The target is an HTH hxlR-type domain-containing protein.

Target sequence: MLQWQAEHVCSADQKSLTREILTRLGDKWTMLVVSTLAAGPQRFGSLLAQINGLSHRMLTVTLRALERDGLVSRTAYAEVPPRVEYELTPLGGTLIEIVGTVIDWVDGHQGEVRENRAAFDA

Starting minibinder: GEEEEKQLRQYLKELKEIIRILKEDKNASARTVSRGVILLMESLMFYIKRTAAGKVDEATEELWNLIKELNRLAREALREYKARKAAAAQ

Structure prediction before any mutation:
Amino acid sequence: MLQWQAEHVCSADQKSLTREILTRLGDKWTMLVVSTLAAGPQRFGSLLAQINGLSHRMLTVTLRALERDGLVSRTAYAEVPPRVEYELTPLGGTLIEIVGTVIDWVDGHQGEVRENRAAFDA
Amino acid sequence: GEEEEKQLRQYLKELKEIIRILKEDKNASARTVSRGVILLMESLMFYIKRTAAGKVDEATEELWNLIKELNRLAREALREYKARKAAAAQ
Repeated sequence: MLQWQAEHVCSADQKSLTREILTRLGDKWTMLVVSTLAAGPQRFGSLLAQINGLSHRMLTVTLRALERDGLVSRTAYAEVPPRVEYELTPLGGTLIEIVGTVIDWVDGHQGEVRENRAAFDA
Repeated sequence: GEEEEKQLRQYLKELKEIIRILKEDKNASARTVSRGVILLMESLMFYIKRTAAGKVDEATEELWNLIKELNRLAREALREYKARKAAAAQ
């Protein structure tokens, strides 16, 4: 609460940001790009080749959004031609475990939910 | 539709293939691990869409069972890959 008061100017902006983050987590291209980066850095062309149906434009938009949110970092190496790599930040890496946990919950409780529904419907 | 049923058969095939690979290869490459995680996410999104449309049949149940198995295998493979990468960096 006291810490909240020190930052009160951002209240409406923080609600909009929360909505944007939740929408991004449900976005197909966002989660597929995050998944493709799971095991390490990759170049733009490599990402594009691994995700069926993803256009150059959509990958550009997705990576820019992920970088802006601090979920992906972009590193440009001074080479000829220049080499650019994208990598999950530690924050970005946590998204894969979140999805896995949801799957685990469904698997672990689906039987109980089914039984509860049957009792209710009886 | 016909296109959705074709996609279902493709996911069943790809899931079985990546699961077999991950079970056989304790030192899965970055590409293989990423493929597993990608397929996990793609197939999960497909499963949710299919079940929301009311399609609950034996093939859909098989899809879910493979998703659950890949979830375990892909996350384990990713953790092991990261551990190997960290050890190699020392």

Every structure and every effect on binding described here comes from computation, not from measurement.

Should I prioritize L78→S when choosing which binders to make? L78, in the binder's third helix, rests against target A38, A39 and I96.

Prediction: No, deprioritize it; expected binding falls sharply. The variant cannot be placed reliably on the target. Serine is probably too small and polar for this nonpolar patch, and leucine stays.

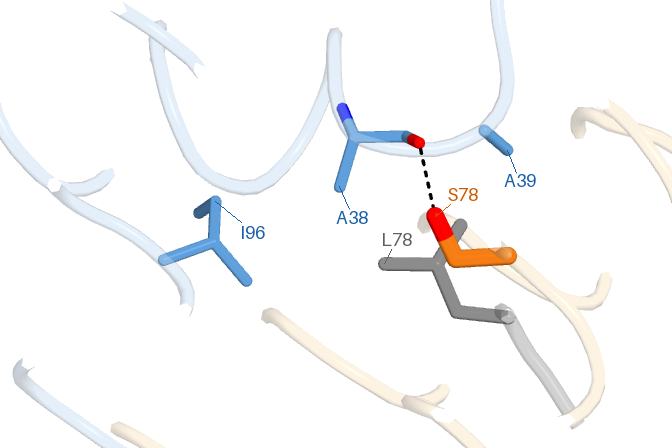
L78→S near target A38, A39 and I96, with the old side chain gray, the new one orange and target residues blue. Only one of the repeated predictions is pictured each time, with dashes for its possible hydrogen bonds; the text goes by what most predictions agree on, which may be fewer bonds.

Any binding penalty from K85→Q? K85, late in the binder's third helix, only grazes target P41.

Prediction: None is expected, and no bonus either. Glutamine makes no lasting contact, suggesting that the lysine's touch contributes little. The swap is set aside.

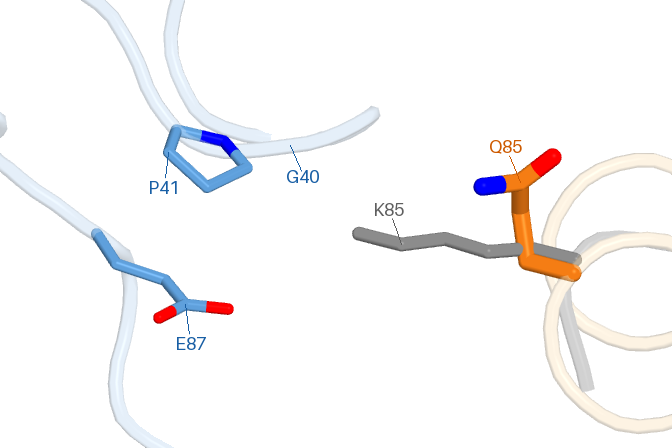
K85→Q with target G40, P41 and E87.

Claim: the L44→Y variant and the best design so far bind the target about equally. True or false? L44, in the binder's second helix, lies against target I103.

Prediction: True, about equally in the model, so L44 stays. Tyrosine reaches target V99 as well as I103. Binder M41 gains target M31 and binder R72 forms a salt bridge with target D107, but binder L40, W64 and L78 each lose some packing. The gains and losses may cancel.

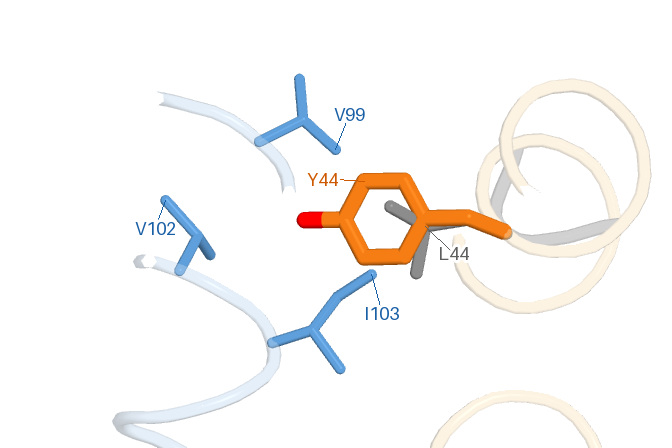
L44→Y with target V99, V102 and I103.

Which better describes the K85→N variant: a stronger binder than the best design so far, or a weaker one? This again replaces the binder lysine that brushes target P41.

Prediction: Neither; computed binding is equivalent. Like glutamine, asparagine finds no steady partner, as fits a position at the fringe of the interface. K85 remains.

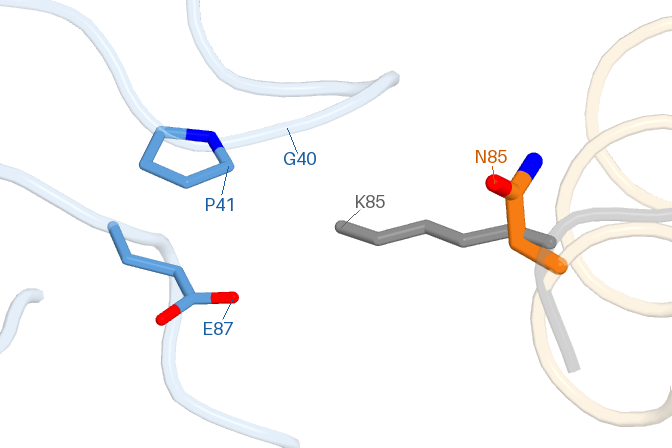
K85→N with target G40, P41 and E87.

Would moving to the A30→L variant improve on the best design so far? A30, in the binder's second helix, only just reaches target A39.

Prediction: No, a setback for predicted binding. Leucine settles against target A39, and binder K82 gains a hydrogen bond to the backbone of target A38. However, binder V33, V37 and L40 lose their contacts with target A39, A38 and I103, respectively. The added bulk may displace them, and alanine is kept.

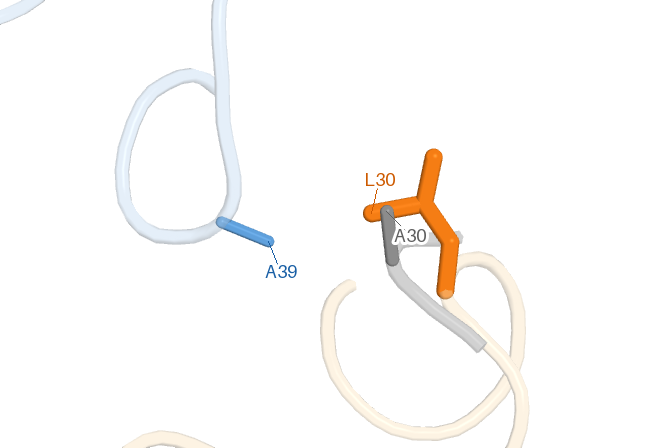
A30→L with target A39.

Should I put E42→D high on the list of binders to make? E42, in the binder's second helix, leans on target L32.

Prediction: No particular reason; modelled binding is essentially unchanged, and E42 stays. Aspartate still touches target L32, so glutamate's extra length seems unnecessary. Binder M41 picks up target M31, while binder W64 and L78 lose target D107 and I96, respectively.

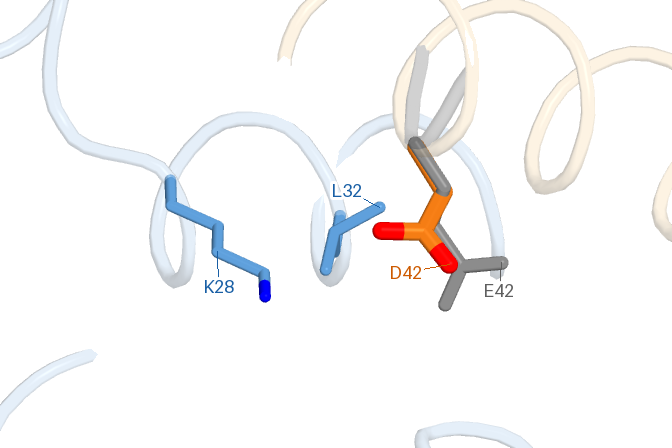
E42→D with target K28 and L32.

Does L40→E carry any binding penalty? L40, in the binder's second helix, sits against target I103.

Prediction: Yes, a computed penalty, and the swap is dropped. No dependable bound arrangement emerges. A likely reason is the cost of stripping water from a charged group beside a hydrophobic side chain.

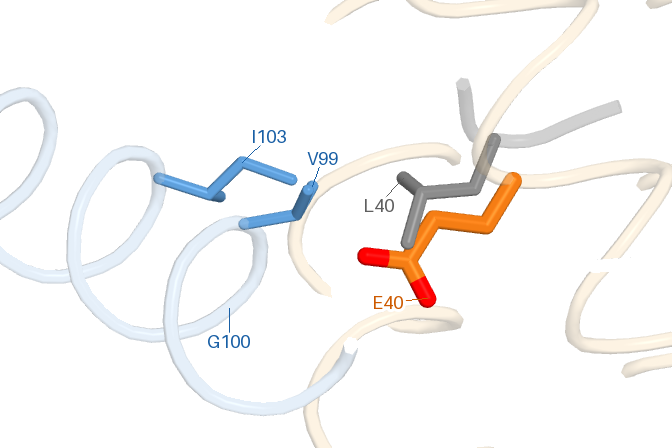
L40→E with target V99, G100 and I103.

Claim: the V37→F variant binds about as well as the best design so far. True or false? V37, in the binder's second helix, touches target S35, A38 and I96.

Prediction: False; the variant is predicted to bind better and becomes the best design so far. Phenylalanine keeps the same partners, and its broad ring plausibly fills the space between them more fully. Nearby packing shifts too: binder M41 gains target M31 and L32, binder I38 loses target S35, and binder L78 loses target A38 and I96.

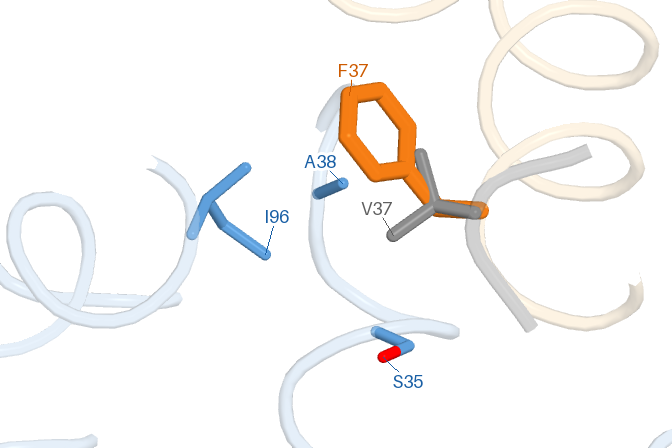
V37→F with target S35, A38 and I96.

Is the V33→Q variant a stronger or a weaker binder than the best design so far, which now carries F37? V33, in the binder's second helix, covers target A39.

Prediction: A weaker one in the model, so V33 is retained. Glutamine still meets target A39, but binder Y81 no longer does. A long polar side chain probably suits alanine's methyl group less well than compact valine.

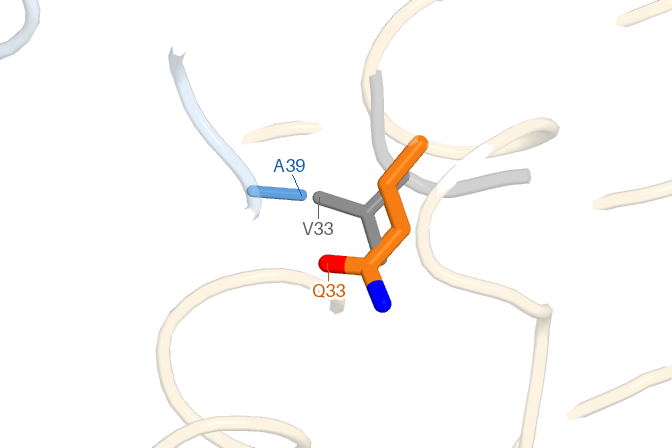
V33→Q with target A39.

Would trading the best design so far for the Y81→H variant be an improvement? Y81, in the binder's third helix, also rests on target A39.

Prediction: No, a lateral change in expected binding, and it is not adopted. Histidine only skims target A39, suggesting that close packing from this position is dispensable.

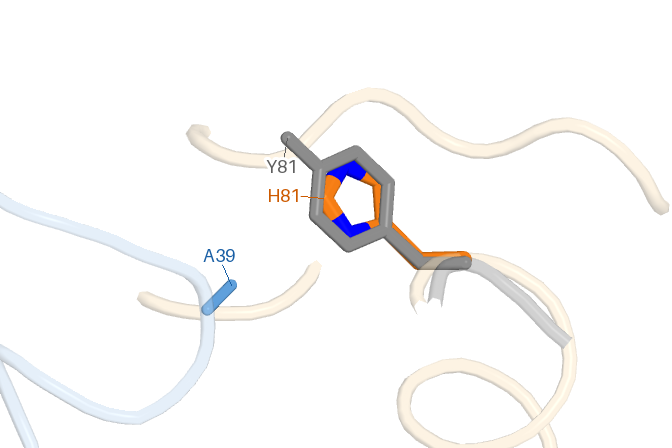
Y81→H with target A39.

Should I prioritize N71→L? N71, in the binder's third helix, touches target I103 and hydrogen bonds to target D104 and the backbone of target G100.

Prediction: No, deprioritize it; predicted binding drops steeply. Leucine lies against target G100 and I103 but cannot make the hydrogen bonds. Binder L40 also loses target I103, and binder R75 loses its salt bridge to target E97. Asparagine stays, its amide apparently positioning this helix in a way that hydrophobic contact alone cannot.

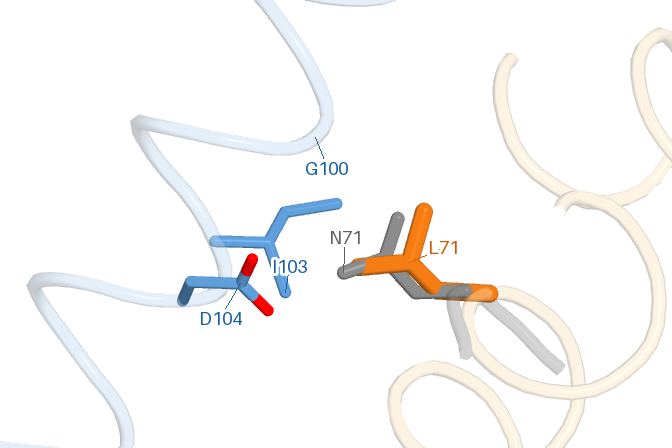
N71→L with target G100, I103 and D104.

Any binding penalty from S34→T? In the best design so far, S34 of the second helix hydrogen bonds to the target backbone at T36 and A39.

Prediction: None; it's a modelled bonus, and T34 is carried forward with F37. Threonine nestles against target T36 without those hydrogen bonds, and binder A30 loses a contact with target A39. The extra methyl group may give a snugger fit, though the contacts alone do not explain the gain.

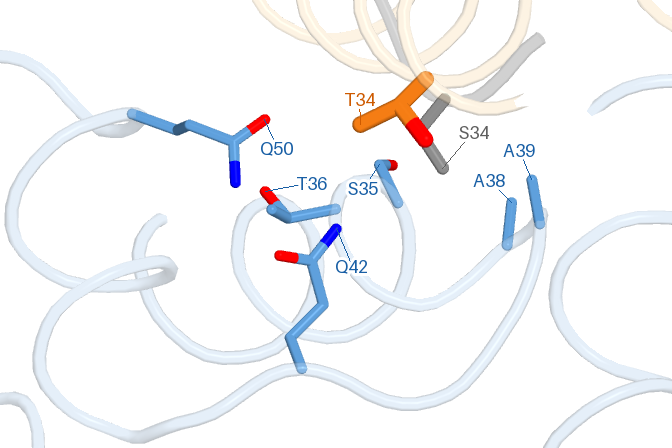
S34→T with target S35, T36, A38, A39, Q42 and Q50.

Claim: the L40→R variant and the best design so far bind about equally. True or false? Binder L40 still contacts target I103 from the second helix.

Prediction: False; the variant is expected to bind far worse, and its position on the target is uncertain. With both glutamate and arginine faring poorly, this spot appears to disfavor charge of either sign. Leucine is kept.

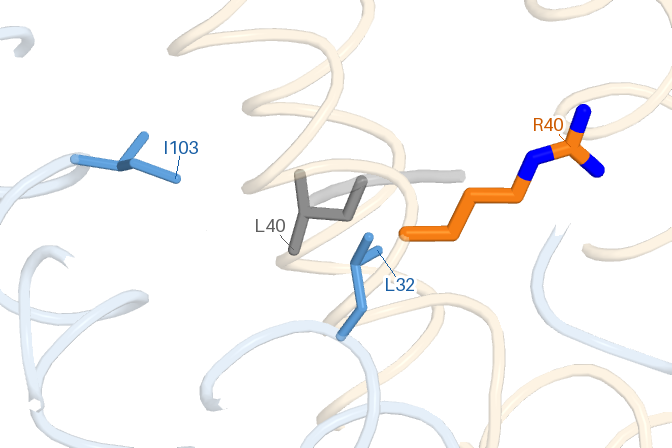
L40→R, overlaid on the earlier design's pose, with target L32 and I103.

Which better describes the L8→I variant: stronger than the best design so far, or weaker? L8, in the binder's first helix, has no consistent contact with the target.

Prediction: Neither; predicted binding is equivalent. Isoleucine does not engage the target either, and this conservative swap presumably leaves the fold intact. L8 remains.

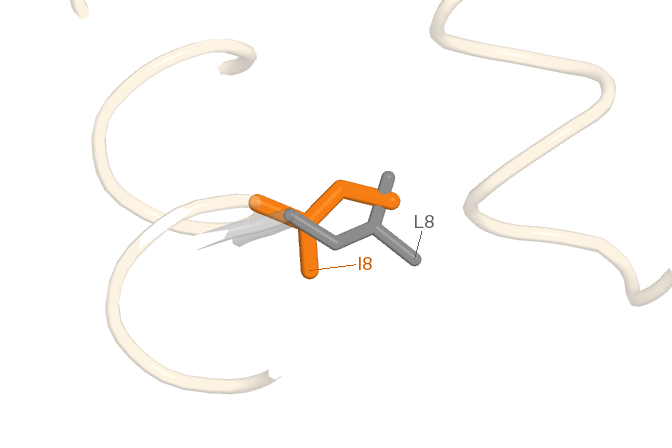
L8→I, with no target residue near enough to draw.

Would switching to the E42→A variant improve on the best design so far? Binder E42 lies alongside target L32.

Prediction: No, computed binding holds level, and the swap is left out. Alanine hardly reaches target L32. Together with the aspartate design, this suggests that neither charge nor length matters much here.

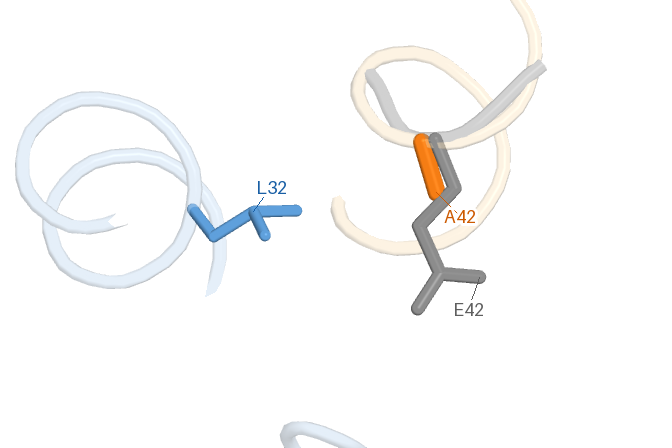
E42→A with target L32.

Does L78→I deserve priority among the binders to make? In the best design so far, L78 of the third helix contacts target A38 and A39.

Prediction: No; modelled binding falls, so L78 stays. Isoleucine holds target A39 but misses A38, perhaps because it branches closer to the backbone. Taken with the serine design, this suggests that shape matters here as well as hydrophobicity.

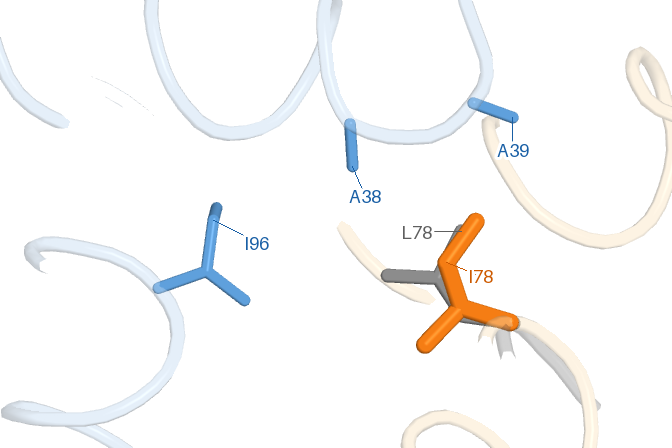
L78→I with target A38, A39 and I96.

Is there a binding penalty for Y81→F? The binder's tyrosine sits against target A39.

Prediction: None is predicted, nor any bonus. Phenylalanine preserves the contact, so the hydroxyl group seems to add little. Y81 is retained.

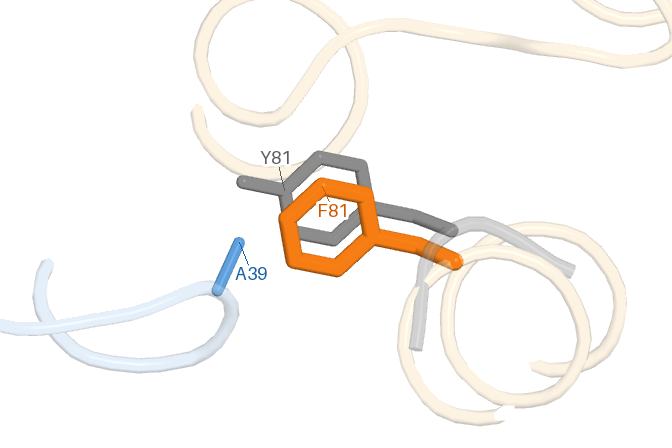
Y81→F with target A39.

Claim: the M45→Q variant and the best design so far bind the target about equally. True or false? M45, in the binder's second helix, lies across target K28 and L32.

Prediction: False; the variant binds better in the model, and the swap is kept. Glutamine gives up target L32 but stays against K28 and hydrogen bonds to its backbone. That directional bond probably outweighs the lost nonpolar contact.

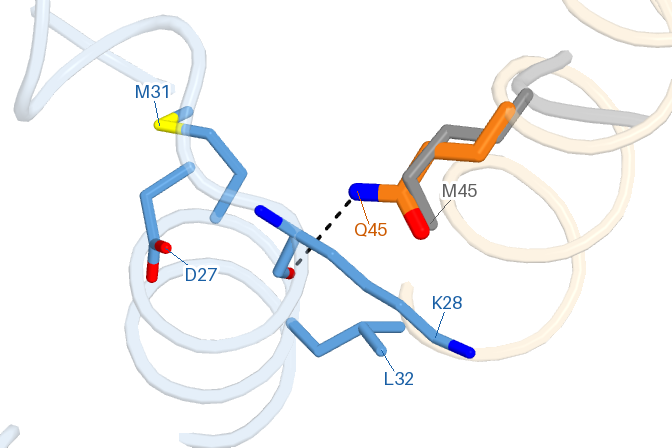
M45→Q with target D27, K28, M31 and L32.

Which design is best overall? It is S34→T + V37→F + M45→Q, which is predicted to bind far better than the starting design, with a confidently modelled interface.

Final sequence: GEEEEKQLRQYLKELKEIIRILKEDKNASARTVTRGFILLMESLQFYIKRTAAGKVDEATEELWNLIKELNRLAREALREYKARKAAAAQ

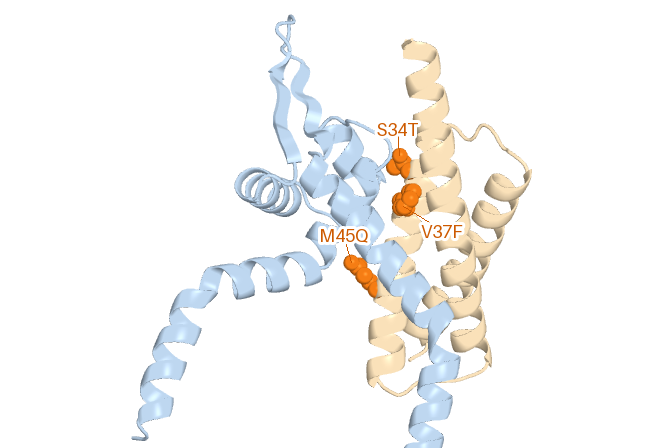
The whole final complex, with the target pale blue, the binder pale orange and the side chains that differ from the start as orange spheres.

What does this target want from a binder?

The predictions favor a largely nonpolar face on the binder's second helix: compact V33 on target A39, aromatic F37 against target S35, A38 and I96, and T34 on target T36. Binder M41 and L44 extend this face over target M31, L32, V99 and I103, while binder Q45 offers an amide to the backbone of target K28.

On the binder's third helix, they favor leucine at 78 against target A38 and A39, and asparagine at 71 for hydrogen bonds to target G100 and D104. Binder K68 forms a modelled salt bridge with target D107, as binder R75 does with target E97 and D104, although no swap tests their worth.

In the binder, the predictions argue against charge at 40, leucine at 30 or 71, glutamine at 33, and serine or isoleucine at 78. Positions 8, 42, 44, 81 and 85 tolerate the swaps tried, with no expected gain.